# Redesigning a minibinder against ATP synthase subunit delta

Our target is ATP synthase subunit delta from Bacillus subtilis.

Target sequence: MSGSAVSKRYASALFDIANESAQLNQVEEELIVVKQVFQNEKALNDVLNHPKVPAAKKKELIQNAFGSLSQSVLNTIFLLIDRHRAAIVPELTDEFIKLANVARQTEDAIVYSVKPLTDAEMLPLSQVFAKKAGVASLRIRNEVQTDLIGGIKVRIGNRIYDGSVSGKLQRIERQLAGENR

Starting binder sequence: MSFKKLFKEYKEFYREYRASQNNPDPKERERAADRFEEILKELAKFEAKDKNNRPTDFTIFIISNDDALNFFAFIIAGRFQFLLSRRRRRRR

This is the structural model for those sequences.
């Protein structure tokens, strides 16, 4: 078991809270600076890791020093103190940044199909169209549109990737007029 | 310099730094930040480090005395606020 797995777990929990409250950028900014303080202040680490300092005193120090942090960040540090894991704060920060970077590279998408798609059908589509759109992931949902006649159409932001029968007919009309694609 | 004297000086400059954040003149905010940075450098010189990574006399004093612990919290708060302010200003 690596400390990386523990750091990932705490980072993921904090990320979910920050993302749900639309505070990703604020929490990320706070964590970056907290990491710098933890890395540059040996005495802080000595106090937080000292076995004779009660957890209540360690939390009081954190509250007094970092009281302007978002409550979710403060609560995470308090939980780490209770679990004797204050030392992972820098690694937790790195894991949070990775999650925030992925989230920023996520686009919303709609898959239009003649019939509802299963989750098993949606997963490969999400992966293929994420690559086509140049993003890390898609937040994708399915809508039924029977006038496609067959196939699918995918909207990602303002871009449309039309693989429907109706779209193919329109492309054939353009090719007869000398238009490519 | 005694620890009590350093504590008094730090509190004074920290209050001045915090007050400067409401000054609308960006040059005055920047000058206050630079002056506070100098105080932080003086505090860093005061912090003693044990050659064997054991708690220093400074660290032992901090954990043994509630007033010293509160002072240490003010030092860390000042460092945190200074770094956060610099990141938000994006100086070039």
């Amino acid at each position: 078991m690596s400390g990386s797995a523990v750091s990932k777990r705490y980072a993921s929990a904090l990320f979910d809270i920050a993302n749900e409250s639309a505070q990703l950028n604020q929490v990320e900014e706070e964590l970056i600076v907290v990491k710098q303080v933890f890395q540059n202040e040996k005495a802080l680490n000595d106090v937080l890791n000292h076995p004779k300092v009660p957890a209540a005193k360690k939390k009081e120090l954190i509250q007094n020093a970092f009281g302007s942090l978002s409550q979710s960040v403060l609560n995470t540090i308090f939980l780490l103190i209770d679990r004797h894991r204050a030392a992972i704060v820098p690694e937790l920060t790195d894991e949070f940044i990775k999650l925030a970077n992925v989230a920023r590279q996520t686009e919303d998408a709609i898959v239009y199909s003649v019939k509802p798609l299963t989750d098993a059908e949606m997963l490969p589509l999400s992966q293929v169209f994420a690559k086509k759109a140049g993003v890390a992931s898609l937040r994708i949902r399915n809508e039924v549109q029977t006038d496609l006649i067959g196939g699918i159409k995918v909207r990602i932001g303002n871009r449309i990737y039309d693989g429907s029968v109706s779209g193919k007919l329109q492309r054939i009309e353009r090719q007869l007029a000398g238009e490519n694609r | 310099m005694s620890f009590k004297k350093l504590f008094k000086e730090y509190k004074e400059f920290y209050r001045e730094y915090r007050a400067s954040q409401n000054n609308p003149d960006p040059k005055e905010r920047e000058r206050a930040a630079d002056r506070f940075e100098e105080i932080l450098k003086e505090l860093a010189k005061f912090e003693a480090k044990d050659k064997n990574n054991r708690p220093t006399d400074f660290t032992i004093f901090i954990i043994s005395n509630d007033d010293a612990l509160n002072f240490f919290a003010f030092i860390i708060a000042g460092r945190f606020q200074f770094l956060l302010s610099r990141r938000r200003r994006r100086r070039r």

Every structure and binding effect here is a computer prediction, not a measurement.

## R54Q+P55T+A77N

The R54Q+P55T+A77N variant shows far poorer predicted binding than the starting binder, which remains our parent. In the parent, loop residues Arg54 and Pro55 only graze the target, while Ala77 in helix 4 rests on target Ala65. The variant cannot be placed reliably, so we cannot tell which replacement is responsible.

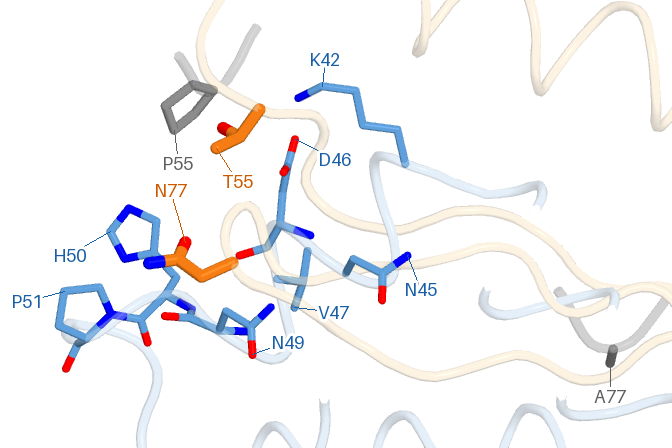
A77N and P55T, laid onto the parent's pose, with old side chains gray, new ones orange, and target residues including Asp46 and His50 blue. In every panel, a dashed line is a polar contact in that particular model; a bond that most other predictions lack is treated as absent in the text.

## I63L+A73L+L83N

With I63L+A73L+L83N, the modelled association seems to deteriorate sharply, and we keep the parent. There, Ile63 in helix 3 nestles against target Val47, His50 and Val53, while Ala73 and Leu83 in helix 4 meet target Asn64 and Val33, respectively. No dependable complex emerges; crowding or lost nonpolar contact could be the cause.

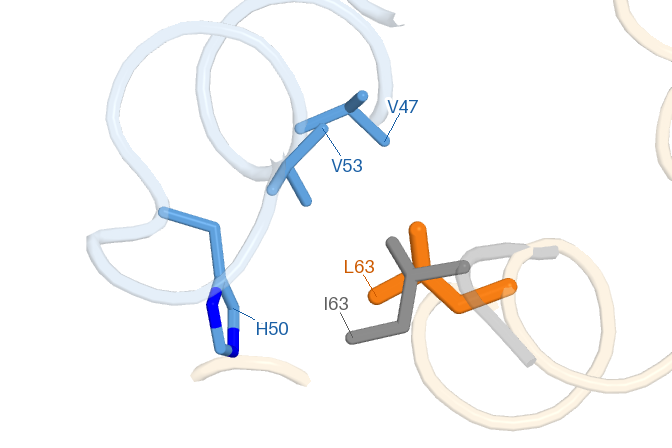
I63L with target Val47, His50 and Val53.

## F72D+I76V+A77G

The bottom line on F72D+I76V+A77G is much poorer predicted binding, so the parent stays. Its Phe72, Ile76 and Ala77 cover a largely hydrophobic target patch that includes Leu44, Leu61, Ala65 and Phe66. We have no trustworthy pose to inspect, but burying aspartate is usually costly, and glycine may loosen helix 4.

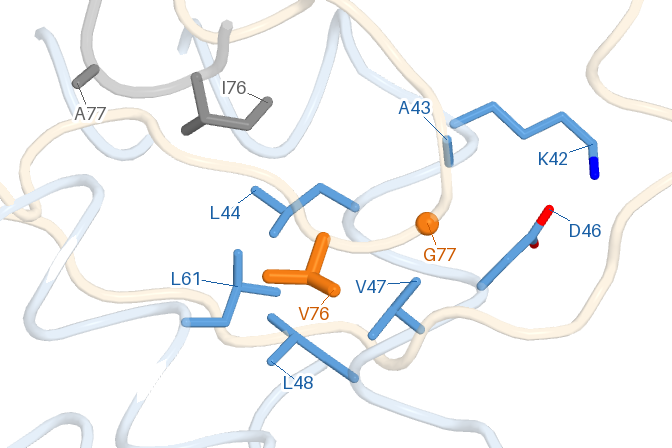
I76V and A77G, laid onto the parent's pose, with target residues including Ala43, Leu44 and Leu61.

## K5E+I60E

Against the target, K5E+I60E is predicted to perform better than the parent, and we carry both replacements forward. Binder position 5, in helix 1, has no lasting target contact before or after. In helix 3, Glu60 now brushes target His50, where Ile60 had no steady partner.

Elsewhere, binder Ile62 takes over from Ile63 against target Val47, and binder Glu47 no longer sits near the like-charged target Glu41. Reduced repulsion may help, though we cannot credit either replacement alone.

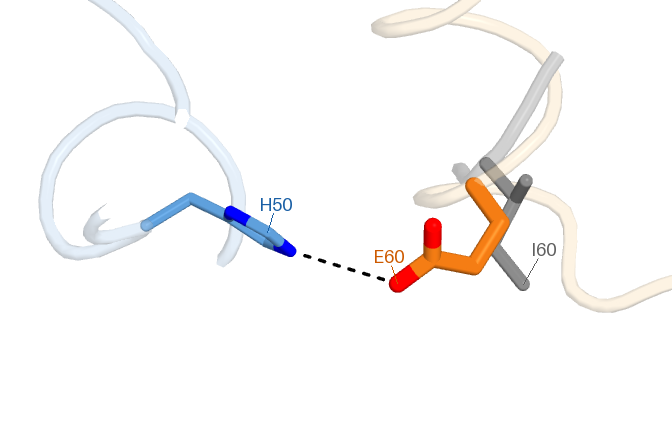
I60E with target His50.

## T59W+A77L+R88Y

As a result of T59W+A77L+R88Y, much predicted affinity is lost, and the parent stands. Its Thr59, in helix 3, hydrogen-bonds to target Asp46, its Ala77 touches target Ala65, and its Arg88, in helix 4, forms a salt bridge with target Glu29. The variant finds no convincing placement, perhaps because it adds bulk while disrupting both polar links.

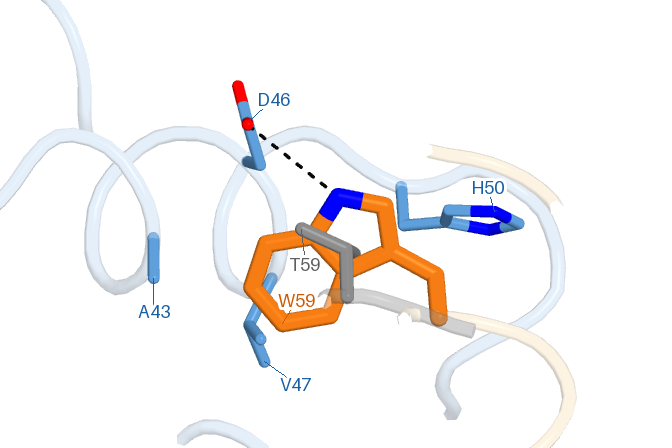
T59W with target Ala43, Asp46, Val47 and His50.

## L69W

For L69W, the computed verdict is neutral for binding, so we retain Leu69. This helix 4 leucine leans on target Lys57, and tryptophan also reaches Val47, Val53 and Leu61. However, binder Ile62, Phe80 and Leu83 lose their respective contacts with target Val47, Val34 and Val33, which may cancel the local gain.

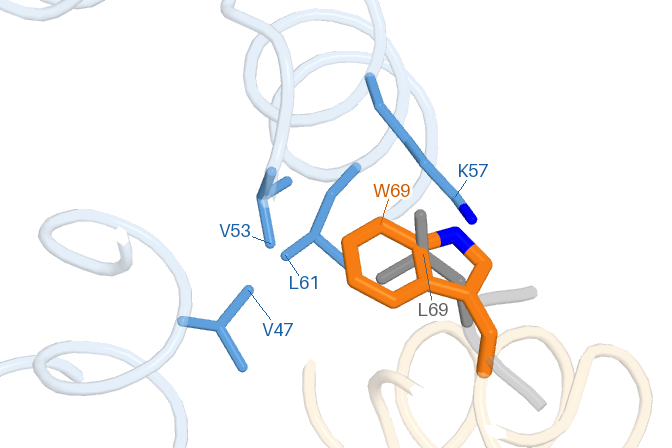
L69W with target Val47, Val53, Lys57 and Leu61.

## E60D

The E60D variant shows essentially unchanged predicted binding, and Glu60 stays. Aspartate keeps the binder's charge but, being shorter, gives up the glancing contact with target His50. That touch apparently contributes little in this parent.

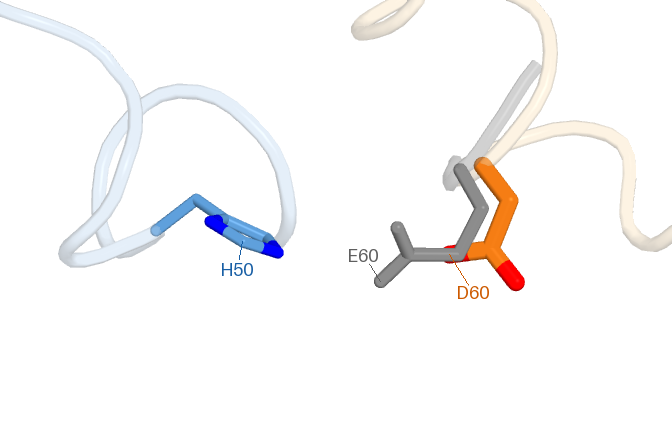
E60D with target His50.

## A77N

With A77N, the modelled association seems to hold, and the parent is unchanged. Asparagine lies against target Ala65 as alanine does, and binder Arg88 adds packing against target Glu29. This points to the loop replacements as the trouble in our first design, although the parent there is different.

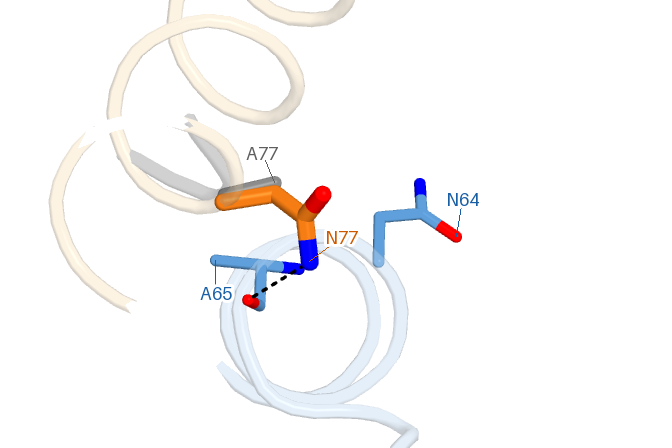
A77N with target Asn64 and Ala65.

## I76E+A77T

The bottom line on I76E+A77T is far weaker predicted binding, and we adopt neither. The parent's Ile76 sits among target Val37, Glu41, Leu44, Ala65 and Phe66, with its Ala77 also on Ala65. The variant's position is uncertain, but a carboxylate probably suits neither those nonpolar neighbours nor the negative Glu41.

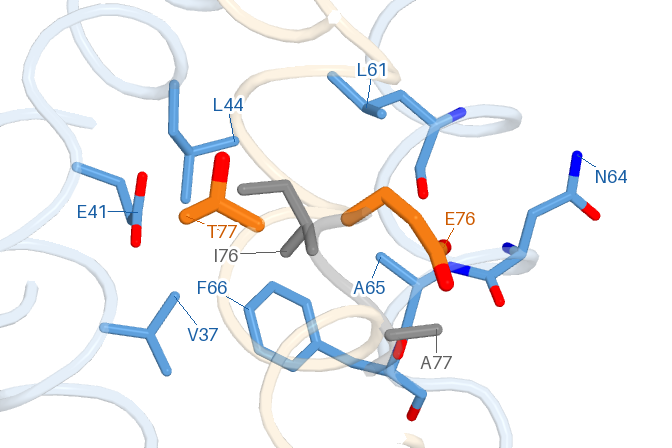
I76E and A77T, laid onto the parent's pose, with target residues including Glu41, Leu44, Ala65 and Phe66.

## F80W

Against the target, F80W is predicted to perform on par with the parent, which we keep. Its Phe80, in helix 4, fits against target Val33, Val34, Phe66 and Leu69. Tryptophan trades target Val34 for Ser68 and hydrogen-bonds to the backbone of target Ala65. The site appears to accept either aromatic ring, with no net reward for the larger one.

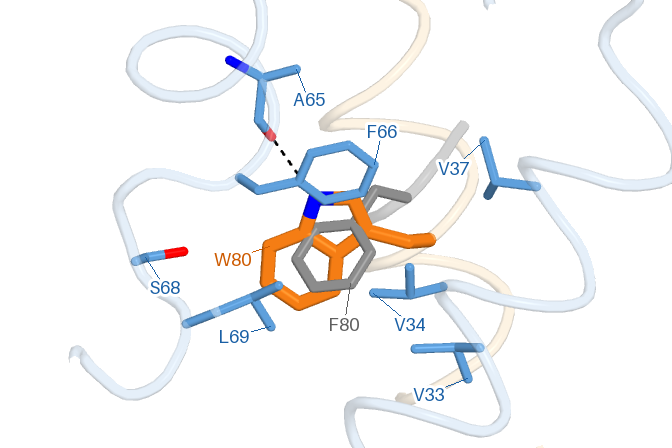
F80W with target residues including Val33, Ala65, Phe66, Ser68 and Leu69.

## A68L

As a result of A68L, predicted affinity is gained, and this design becomes the parent. Notice that neither residue at this helix 4 position steadily touches the target. Elsewhere, binder Thr59 and Ile63 settle onto target Val47, while binder Leu69 leaves target Lys57. Leucine may adjust how helices 3 and 4 sit, but the contacts offer no direct explanation.

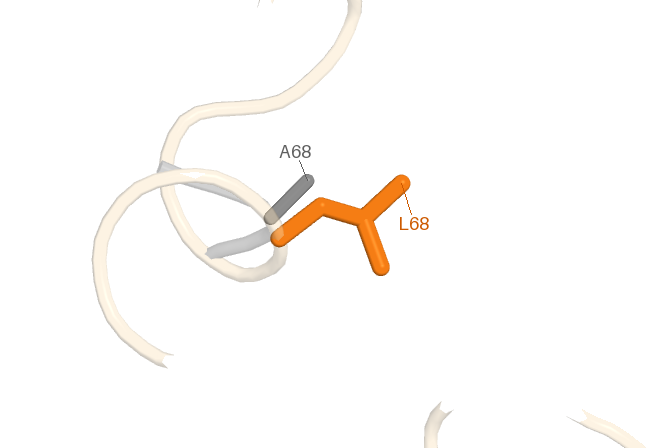
A68L, with no target residue near enough to draw.

## T59W+A73F+L83F

For T59W+A73F+L83F, the computed verdict is strongly destabilizing for binding, so the parent stays. Its Thr59 engages target Asp46 and Val47, its Ala73 meets target Leu61, and its Leu83 meets target Val33. Without a reliable complex, we can only suspect that the large rings do not fit. Both designs containing T59W fare badly, yet neither isolates it.

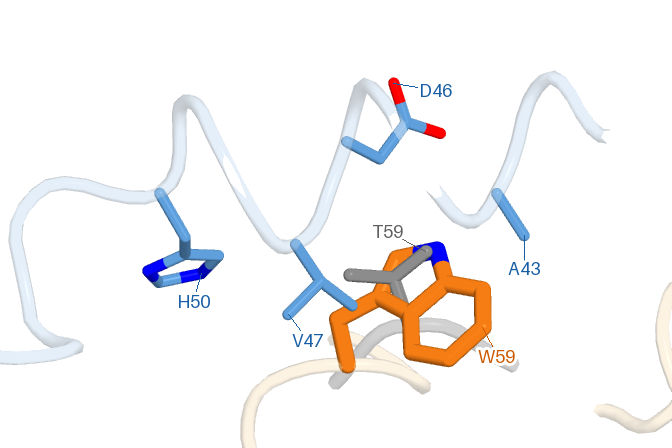
T59W with target Ala43, Asp46, Val47 and His50.

## L40M+L69M+I76V

The L40M+L69M+I76V variant shows better predicted binding and becomes the parent. Binder position 40, in helix 2, has no steady target contact either way. Binder Met69 rests against target Val47, which leucine only skims. Binder Val76 keeps target Ala65 and Phe66 but lets go of Glu41 and Leu44.

Flexible methionine may fit better, though the replacements share the credit. Since valine is tolerated here, F72D or A77G looks the likelier problem in F72D+I76V+A77G.

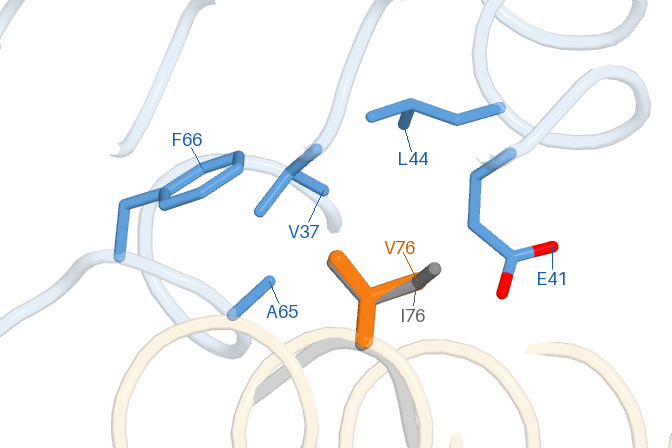
I76V with target Val37, Glu41, Leu44, Ala65 and Phe66.

## I62L+R79D+L84F

With I62L+R79D+L84F, the modelled association seems to deteriorate greatly, and we keep the parent. In helix 4, binder Arg79 forms a salt bridge with target Glu41; aspartate hydrogen-bonds to target Asn40 but puts negative charge beside Glu41. In helix 3, binder Leu62 has only a faint hold on target Val47, which Ile62 packs against.

Binder Phe84 adds target Glu30 to leucine's partners, Glu29 and Val33, while binder Arg88 loses its bridge to Glu29. Poorer charge pairing is a plausible cause, though it is not isolated.

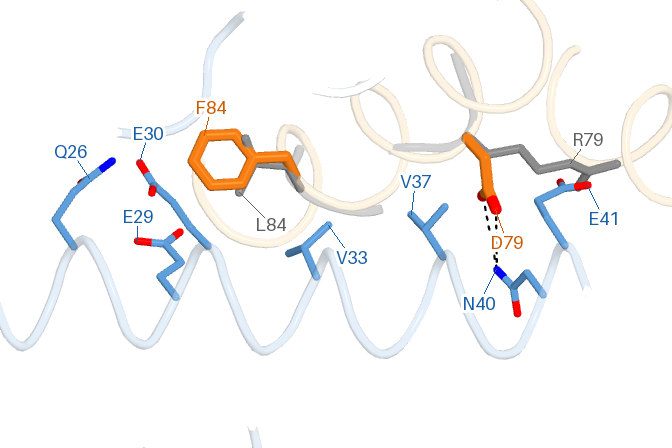
L84F and R79D with target residues including Glu29, Glu30, Val33, Asn40 and Glu41.

## F72L

The bottom line on F72L is much poorer predicted binding, so Phe72 stays. Leucine keeps target Ala43 and Leu61 but swaps Leu44 for Val47, which binder Ile62 releases. Even a new salt bridge from binder Glu60 to target Lys52 does not compensate. We infer that the ring's size and shape matter beyond simple hydrophobicity.

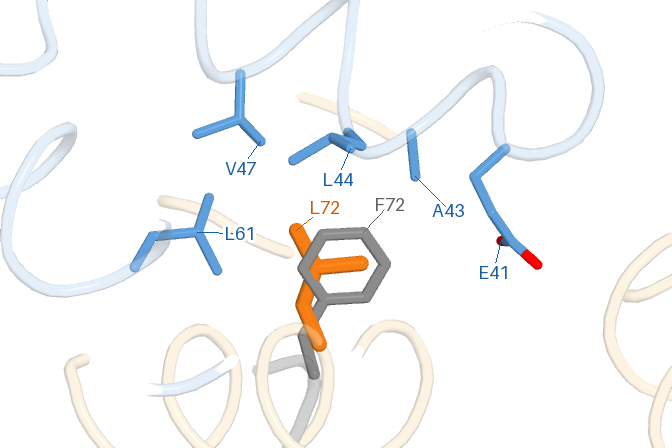
F72L with target Glu41, Ala43, Leu44, Val47 and Leu61.

## K5E+L40M+I60E+A68L+L69M+I76V

Together, these replacements give our best design, predicted to bind far better than the start, with a confidently modelled interface.

Final binder sequence: MSFKELFKEYKEFYREYRASQNNPDPKERERAADRFEEIMKELAKFEAKDKNNRPTDFTEFIISNDDLMNFFAFIVAGRFQFLLSRRRRRRR

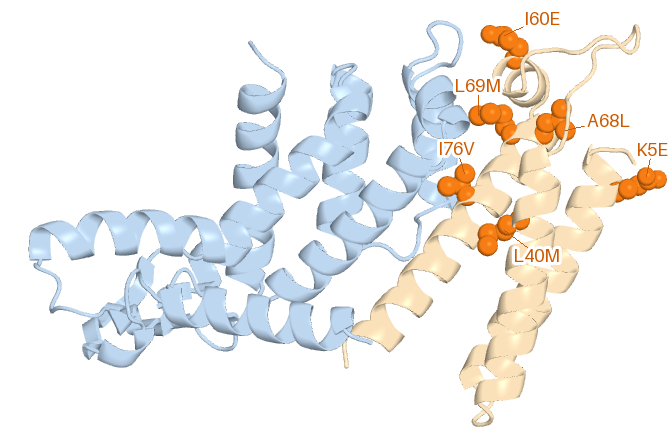
The final complex, with the target pale blue, the binder pale orange, and side chains that differ from the start as orange spheres.

So what does this target want? The predictions favor a hydrophobic face on binder helix 4: phenylalanine at 72 against target Ala43, Leu44 and Leu61, a branched nonpolar residue at 76 against target Ala65 and Phe66, and an aromatic ring at 80 near target Val33. Binder Ile62, Ile63 and Met69 cover target Val47, and leucine at 68 seems to help indirectly.

Around this core, the favored design pairs binder Arg79 with target Glu41, binder Arg88 and Arg91 with target Glu29, and binder Asp66 with target Lys57. Binder Thr59, Glu60 and Gln81 hydrogen-bond to target Asp46, His50 and Ser68, respectively.

The clearest predicted warning is against shrinking binder Phe72. Combined replacements also argue, less directly, against acidic residues at binder positions 72, 76 and 79, tryptophan at 59, and altering the loop at 54 and 55. Tryptophan at 69 or 80 makes new contacts but brings no predicted gain.